Side-chain swaps in a minibinder for an Anaerolineae Hsp90 activator homologue

The surface this binder covers combines helices, strands and loops, with many aromatic side chains among its polar groups. It belongs to the Activator of Hsp90 ATPase homologue 1/2-like C-terminal domain-containing protein from Anaerolineae. All structures and binding outcomes here are computed rather than measured.

Target sequence: MEKIAVERSIWINASLEQAWGAVTEPEQLNRWYATDYHWDIPRLKTGRNVRFYNKHDDSDAQVARIEVVDPLREFTLRWKPHPQYPVVSLVTSFLLEAESAGTRVTIRESGYEAVADDERQQWLDATGGGYTMSMENLKAHLEEKPLPY

Starting minibinder, 81 residues: MKVLKLPYRFLKFLNLDYILLLLKNLGIKVGESVIILAADVRITITVIDSTDDTVEINVVVRKGDREEEKKYKIRKKKEKQ

Predicted structure:
């Protein structure tokens, strides 16, 4: 079965250490990820859980297990499937690479091969658009500029 | 009226600024609605009014038997040249 993923990247005028903090520390994540959903990462360690929850409704939460913590290079999460899509287990990776005087941050999300054929392209397009928007916020956060979204 | 069947994780991207971008990209006019279906959640967004400076929208979120309705008046951000 072919693996299908969505991938978006952006160059940011910030160090690897600064970018790593922005994508692994809940306090930072919750500043630039400007939605009603908040990150809860009690311990940044492989095998530990992460919660992504609606700050207005604690019962509306998504849970992920940390699969990779490779400092300054990769933070990878596997999301627990939604009950209505029990075979769809999505994996999100934040990948960091030094580039020129800054950092290239890539978000890759895989597991879309398990999405029904007639829904898959919509899921890929919508998710890609969402990550493009979120990454513009990440760039603005790290470059100490107002969030565009 | 347009209906979008989107991934359940799409809801994690939504805020008012992204909603405005979505409405613009879909060409939703005053009096028109977009319906977002994501798993067990239905969100209906209706453009009530739009001026040079602001957009007024009505947002109805339905999940199961629960329904919440909220109106927002959102200041448009200037586009870069």
């Amino acid at each position: 079965m072919e693996k299908i993923a969505v991938e978006r990247s952006i160059w940011i005028n910030a160090s690897l250490e600064q970018a790593w903090g922005a994508v692994t520390e809940p306090e930072q994540l919750n500043r630039w990820y400007a939605t009603d959903y908040h990150w809860d990462i009690p311990r940044l360690k492989t095998g530990r859980n992460v919660r992504f929850y609606n700050k207005h409704d604690d019962s509306d939460a998504q849970v992920a297990r940390i699969e990779v913590v490779d400092p300054l290079r990769e933070f990878t999460l596997r999301w627990k499937p939604h009950p209505q899509y029990p075979v769809v287990s999505l994996v999100t990776s934040f990948l960091l690479e030094a580039e020129s005087a800054g950092t290239r941050v890539t978000i890759r999300e895989s597991g879309y091969e398990a999405v029904a054929d007639d829904e898959r392209q919509q899921w890929l397009d919508a998710t890609g658009g969402g990550y493009t928007m979120s990454m513009e916020n990440l760039k603005a956060h790290l470059e100490e500029k107002p969030l565009p979204y | 009226m347009k209906v979008l069947k989107l991934p359940y994780r799409f809801l994690k991207f939504l805020n008012l600024d992204y909603i405005l971008l979505l409405l613009k990209n879909l060409g939703i006019k005053v009096g028109e609605s977009v319906i977002i279906l994501a798993a067990d959640v239905r969100i209906t967004i209706t453009v009530i009014d739009s001026t040079d400076d602001t957009v007024e929208i009505n947002v109805v979120v339905r999940k199961g038997d629960r329904e919440e309705e909220k109106k927002y008046k959102i200041r448009k951000k200037k586009e870069k040249q």

Each step makes one or more swaps in the parent sequence, the best design so far, and is compared with it. Residues belong to the binder unless described as the target's.

Step 1 is K5E+F13I+A39L. K5 grazes target Q122, F13 in the first helix rests against target T127, G130 and Y131, and loop residue A39 meets target H82. The variant should bind far less tightly than the parent sequence. No reliable pose emerges. Branched isoleucine may fit poorly where a flat ring lay, but any of the swaps could be responsible.

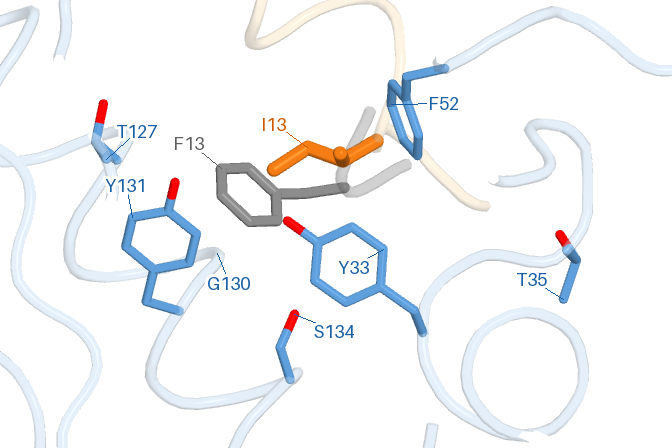
F13I beside target T127, G130 and Y131, with the old side chain gray, the new one orange and target residues blue. Dashes in these pictures mark polar contacts in a single prediction; only those that persist from model to model count as bonds in the text.

Step 2 is L21F+K77R. L21 in the second helix brushes target Y149, and loop residue K77 hydrogen-bonds to the backbone of target L147 and P148. Predicted affinity stays about level. F21 lies against target G129 and M133, while R77 keeps only the bond to target P148. The added packing brings no evident net benefit, and neither swap is kept.

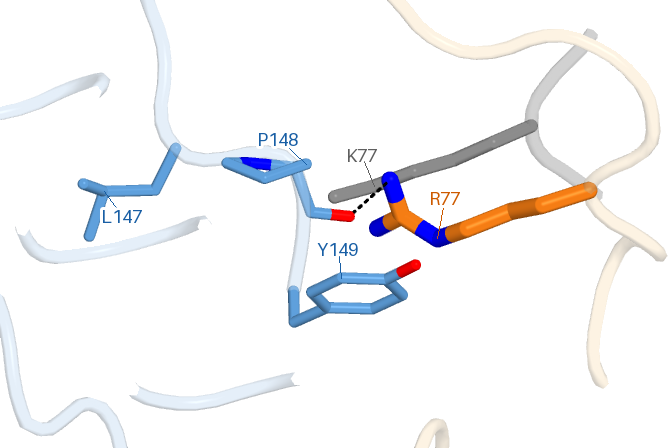
K77R beside target L147, P148 and Y149.

Step 3 tries K77R alone, replacing the same backbone-bonded lysine. Our model estimates essentially no change in binding, and the parent sequence stays. Arginine leans on target P148 without either hydrogen bond, suggesting that those bonds are dispensable or that packing compensates.

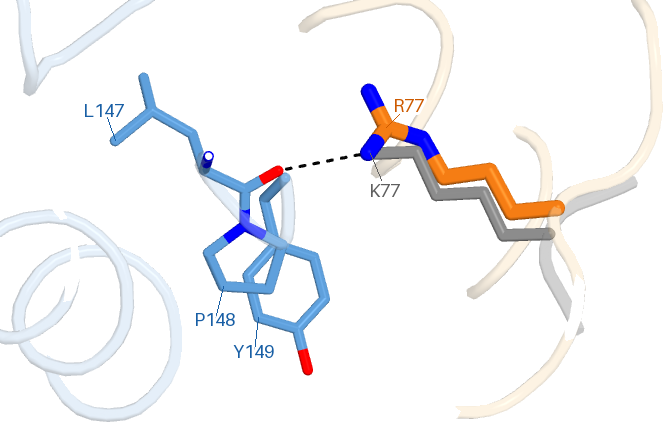
K77R with target residues L147 through Y149.

Step 4, N25K, alters a second-helix residue with no lasting target contact. The variant should bind about as well as the parent sequence and is set aside. Lysine also stays clear of the target, which probably explains why the added charge matters little.

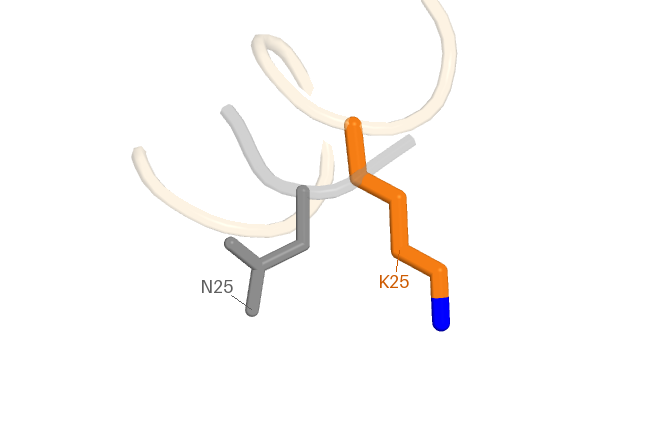
N25K, with no target residue near enough to draw.

Step 5 is P7R+F13W+D40S. Loop residue P7 sits against target W123 and A126, F13 covers target T127, G130 and Y131, and loop residue D40 makes a backbone hydrogen bond with target Q84. Predicted affinity falls sharply, and the binder cannot be placed confidently. Tryptophan may be too bulky, or losing proline may loosen the approach to the first helix; the effects cannot be separated.

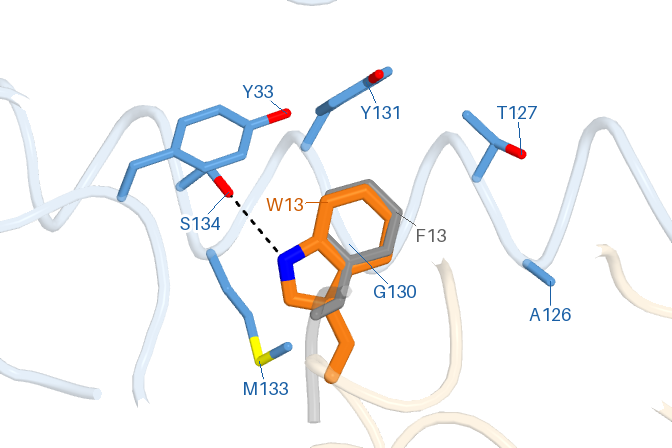
F13W among target T127, G130, Y131 and M133.

Step 6 is L6V+F13N+Y18H. L6 in the first strand skims target Q122, W123 and A126, F13 lies over target G130 and its neighbours, and Y18 in the second helix meets target M133. Our model estimates weaker binding, with no dependable pose. Smaller, more polar residues at 13 and 18 plausibly give up hydrophobic packing, though no swap is isolated.

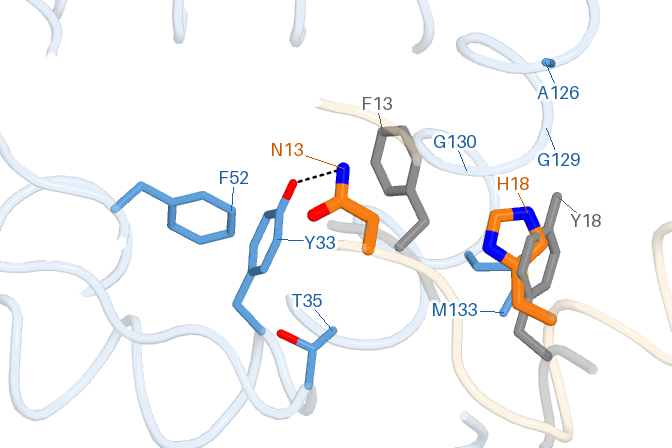
F13N+Y18H near target Y33, G129, G130 and M133.

Step 7 is K12Q+A39V. K12 in the first helix contacts target Y33, F52 and Y131, hydrogen-bonding with both tyrosines, and A39 touches target H82. The variant should bind about as tightly as the parent sequence and is not kept. Q12 retains target Y33 and F52, and V39 extends to target Q84 and Y85. Meanwhile Y8 loses some packing and D40 its hydrogen bond, so gains and losses may cancel.

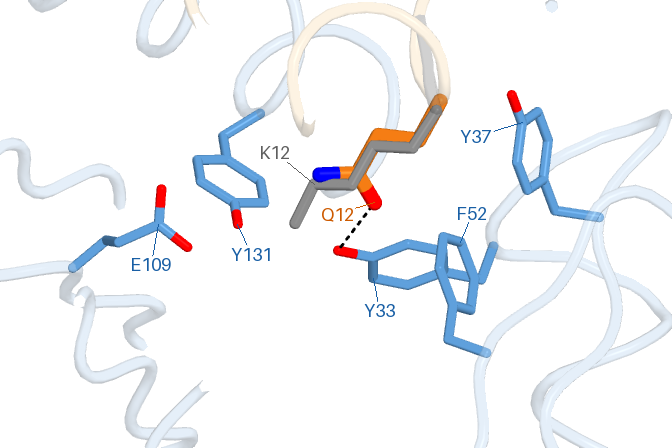
K12Q amid target Y33, F52 and Y131.

Step 8, K12Q+D17Q, changes the same lysine among the target's aromatic rings, along with second-helix D17, which rests on target Y149. Predicted affinity improves, and both swaps enter the parent sequence. Q12 hydrogen-bonds to target Y33 and adds a backbone hydrogen bond with target T35, while Q17 only grazes target P148 and Y149. Neutral amides may cost less to shield from water than charges, but the credit belongs to the pair.

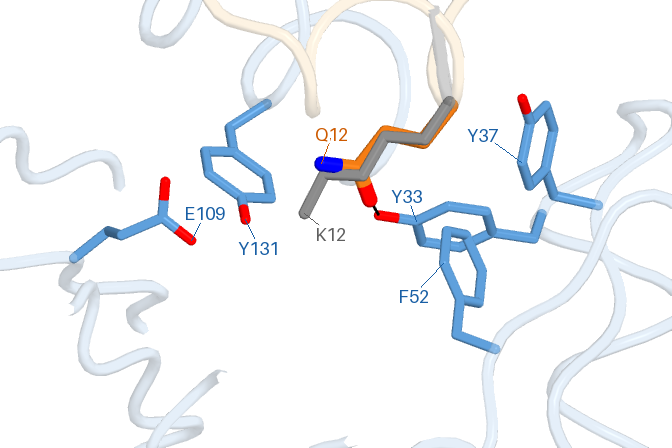
K12Q with target Y33, Y37, F52, E109 and Y131.

Step 9 is Y8L+F13D, both in the first helix. Y8 lies against target H82 and Y85, and F13 against target T127, G130, Y131 and M133. Our model estimates a large loss of binding and finds no trustworthy pose. Burying a carboxylate in place of a phenyl ring is probably costly, although Y8L may contribute.

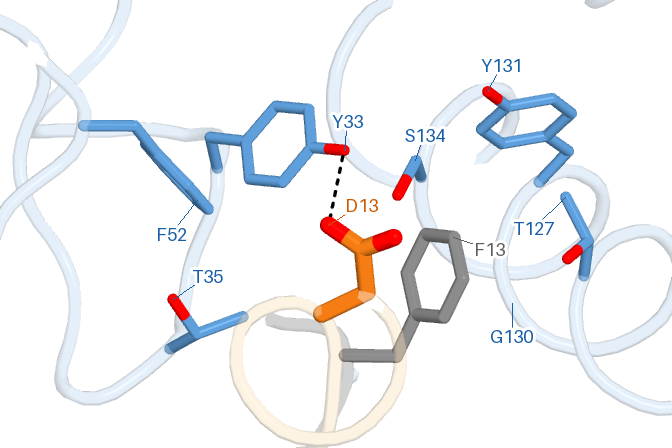
F13D near target Y33, T127, G130 and Y131.

Step 10, K5Q, replaces a first-strand lysine in slight contact with target E119, Q122 and W123. The variant should bind about as well as the parent sequence, so K5 remains. Q5 makes a backbone hydrogen bond with target Q122, and the positive charge appears unnecessary here.

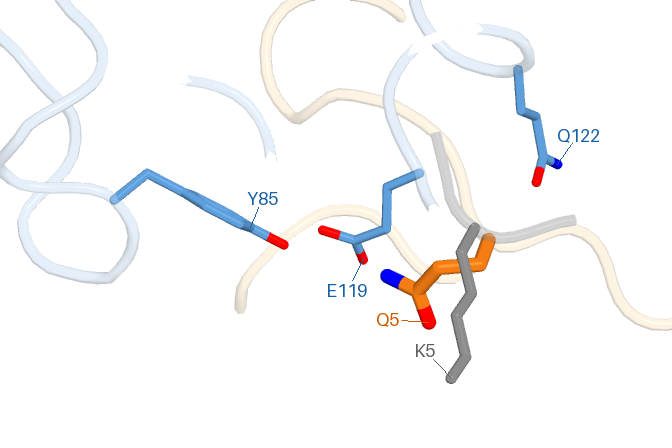
K5Q beside target Y85, E119 and Q122.

Step 11, V34L, enlarges a second-strand residue that has no persistent target contact. Predicted affinity rises, and the swap is carried forward. Leucine makes no steady contact either, so the interface does not explain the gain. It may improve the binder's internal packing.

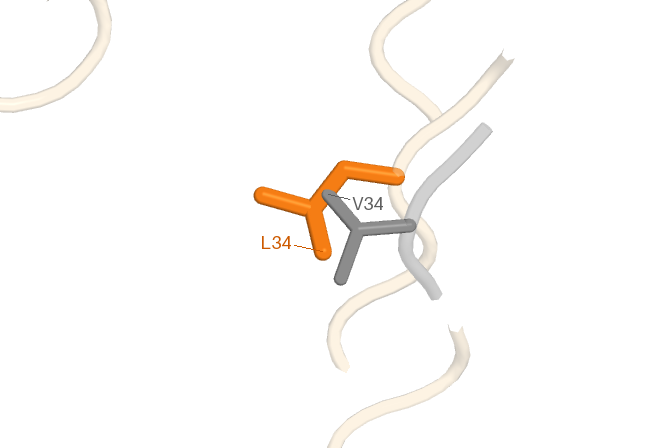
V34L, with no target residue within drawing range.

Step 12 is Q17L+Y18E. Q17 rests on target Y149, while Y18 packs against target M133 and hydrogen-bonds to the backbone of target G129 and G130. Our model estimates greatly diminished binding. L17 has no steady contact, and E18 merely brushes target M133. Glycines leave a helix's backbone accessible, and glutamate probably cannot replace a tyrosine hydroxyl as a donor there, though Q17L may share the blame.

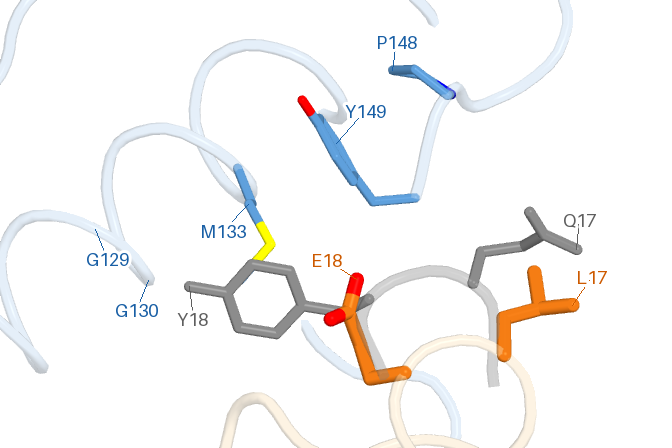
Q17L+Y18E near target G129, G130, M133 and Y149.

Step 13, L14N, changes a loop residue between the helices that only skims target T35 and D36. The variant should bind far less tightly than the parent sequence. N14 gains a hydrogen bond to target D36, but N15 loses its bond to the backbone of target Y149, and Y8 loses packing against target Y85 and W123. Leucine may therefore help position other interface residues.

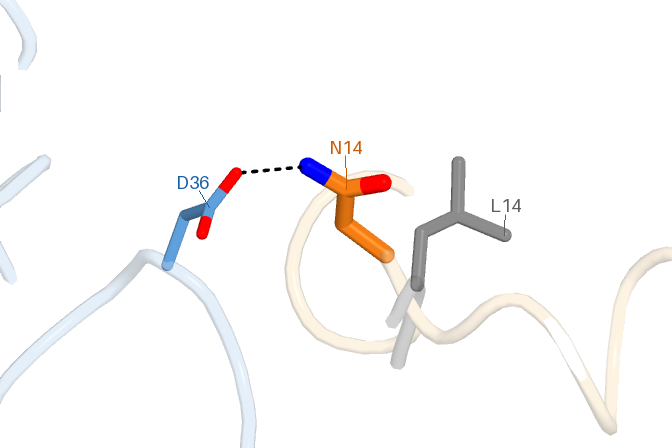
L14N beside target D36.

Step 14 is L11R+L14I. L11 in the first helix sits against target Y37, and L14 lightly touches target T35 and D36. Predicted affinity drops steeply. R11 keeps target Y37 and forms a salt bridge with target D60, and I14 grazes target T35. However, Q12 loses packing against target Y33, and N15 again loses its bond to target Y149. Either swap could be displacing these neighbours.

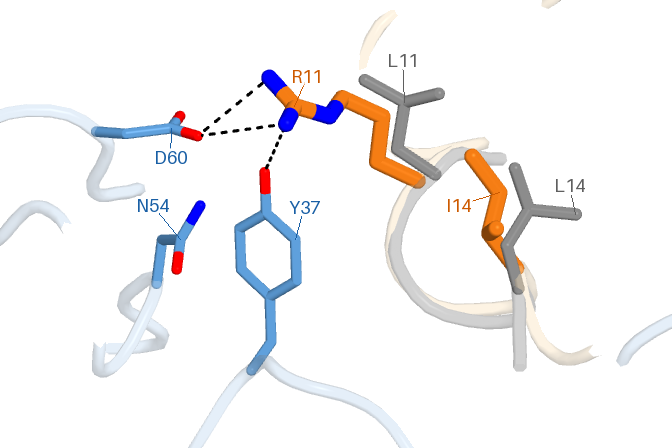
L11R+L14I near target Y37, N54 and D60.

Step 15 is V61I+K77R. V61 in the fourth strand has no regular target contact, and K77 hydrogen-bonds to the backbone of target L147. Our model estimates about the same binding, and neither swap is adopted. I61 stays off the interface and R77 preserves the bond, consistent with two conservative changes.

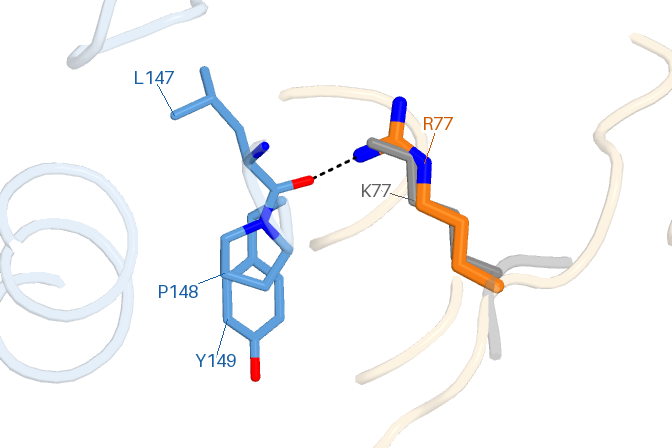
K77R alongside target L147, P148 and Y149.

Step 16 is Y8L+L14Q+E79Q. Y8 contacts target H82, Y85 and W123, L14 brushes target T35 and D36, and loop residue E79 has no steady target partner. The variant should bind much more weakly than the parent sequence, and its pose is uncertain. Step 13 makes the polar residue at 14 a reasonable suspect, without clearing the other swaps.

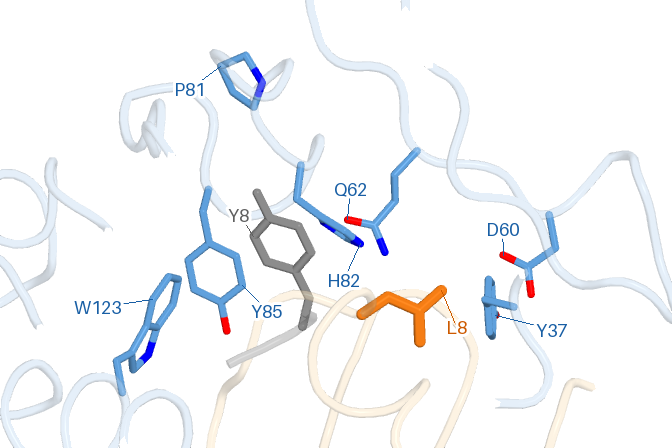
Y8L among target Q62, H82, Y85 and W123.

Step 17 is Y8E+A39V+K80L. Y8 contacts target H82, Y85 and W123, A39 meets target H82, and loop residue K80 has no steady target partner. Predicted affinity improves, and all three swaps join the parent sequence. E8 lies against target Q62 and H82, V39 covers target H82, Q84 and Y85, and L80 stays off the interface. Q12 also gains a hydrogen bond to target Y131. Valine may take over space that tyrosine vacates, which would fit its lack of benefit alongside Y8 in step 7, but no swap is tested alone.

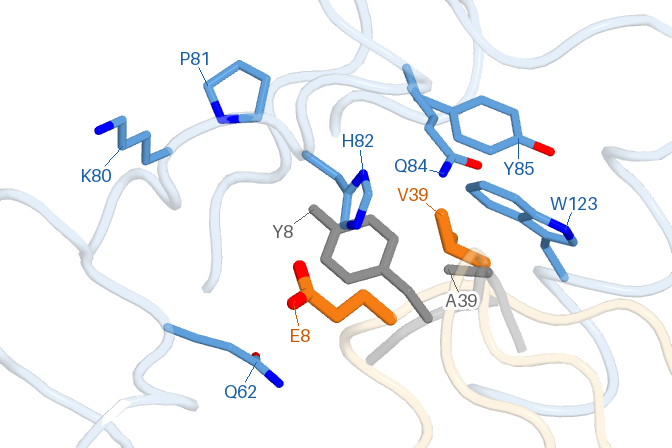
Y8E+A39V near target Q62, H82, Q84 and Y85.

Step 18 is Y18L. The tyrosine hydrogen-bonds to the backbone of target G129 and G130 and rests against target G130, M133 and Y149. Our model estimates a large loss of binding. Leucine retains only target M133, while F13 and L21 each lose some packing. Hydrophobicity alone seems insufficient here; the ring's reach and its hydroxyl probably both help.

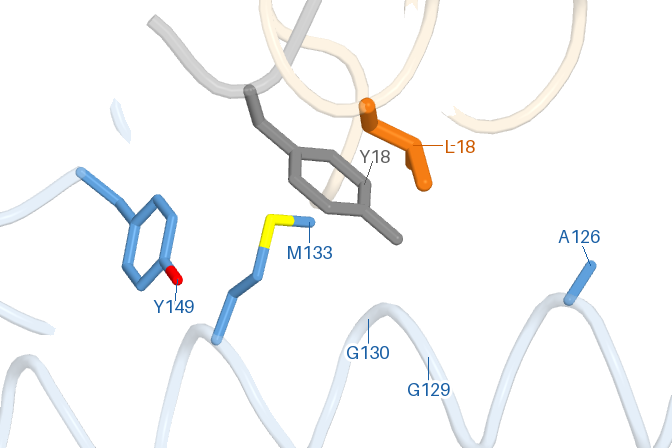
Y18L beside target G129, G130, M133 and Y149.

Step 19 is E8L+L14N. E8 touches target Q62 and H82, and L14 grazes target T35. Predicted affinity is greatly reduced, and no convincing pose results. L14N could account for this, given step 13, so the effect of leucine at 8 remains unresolved.

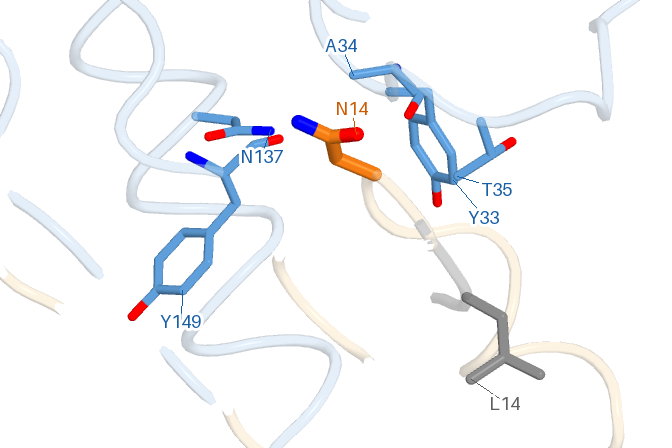
L14N, laid onto the earlier design's pose, near target A34, T35 and Y149.

The best design comes from step 17 and carries Y8E+K12Q+D17Q+V34L+A39V+K80L. It has a confidently modelled interface and is predicted to bind far better than the starting design.

Final sequence: MKVLKLPERFLQFLNLQYILLLLKNLGIKVGESLIILAVDVRITITVIDSTDDTVEINVVVRKGDREEEKKYKIRKKKELQ

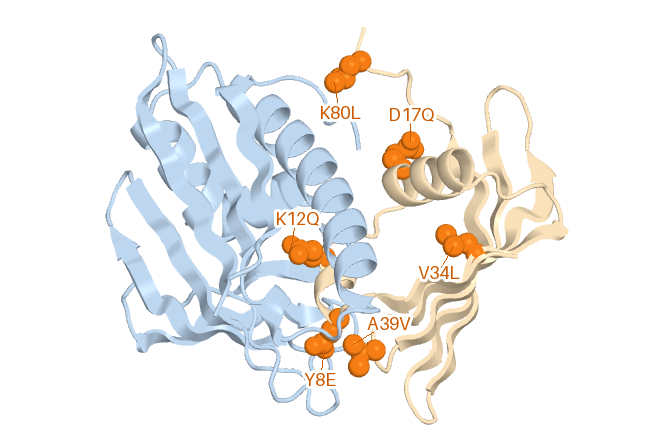
The final complex, with the target pale blue, the binder pale orange and side chains that differ from the start as orange spheres.

The predictions favor two aromatic residues against the helix around target G130: phenylalanine at 13 for packing, and tyrosine at 18 for packing and hydrogen bonds to the target backbone. They also favor leucine at 14, despite its slight contact. Single swaps support the preferences at 14 and 18, whereas F13 is only ever changed alongside other residues.

The favored design places neutral glutamines at 12, among target Y33, F52 and Y131, and at 17, beside target Y149. It combines glutamate at 8 with a compact hydrophobic valine at 39 around target H82. These preferences come from grouped swaps, the latter including K80L. Leucine at 34 helps by itself, away from the interface, while the single swaps at 5, 25 and 77 make little predicted difference.

The predictions argue against replacing F13, removing the tyrosine at 18, or making position 14 polar. They also caution against judging a swap by one new hydrogen bond or salt bridge, since either can accompany much weaker predicted binding when established contacts are lost.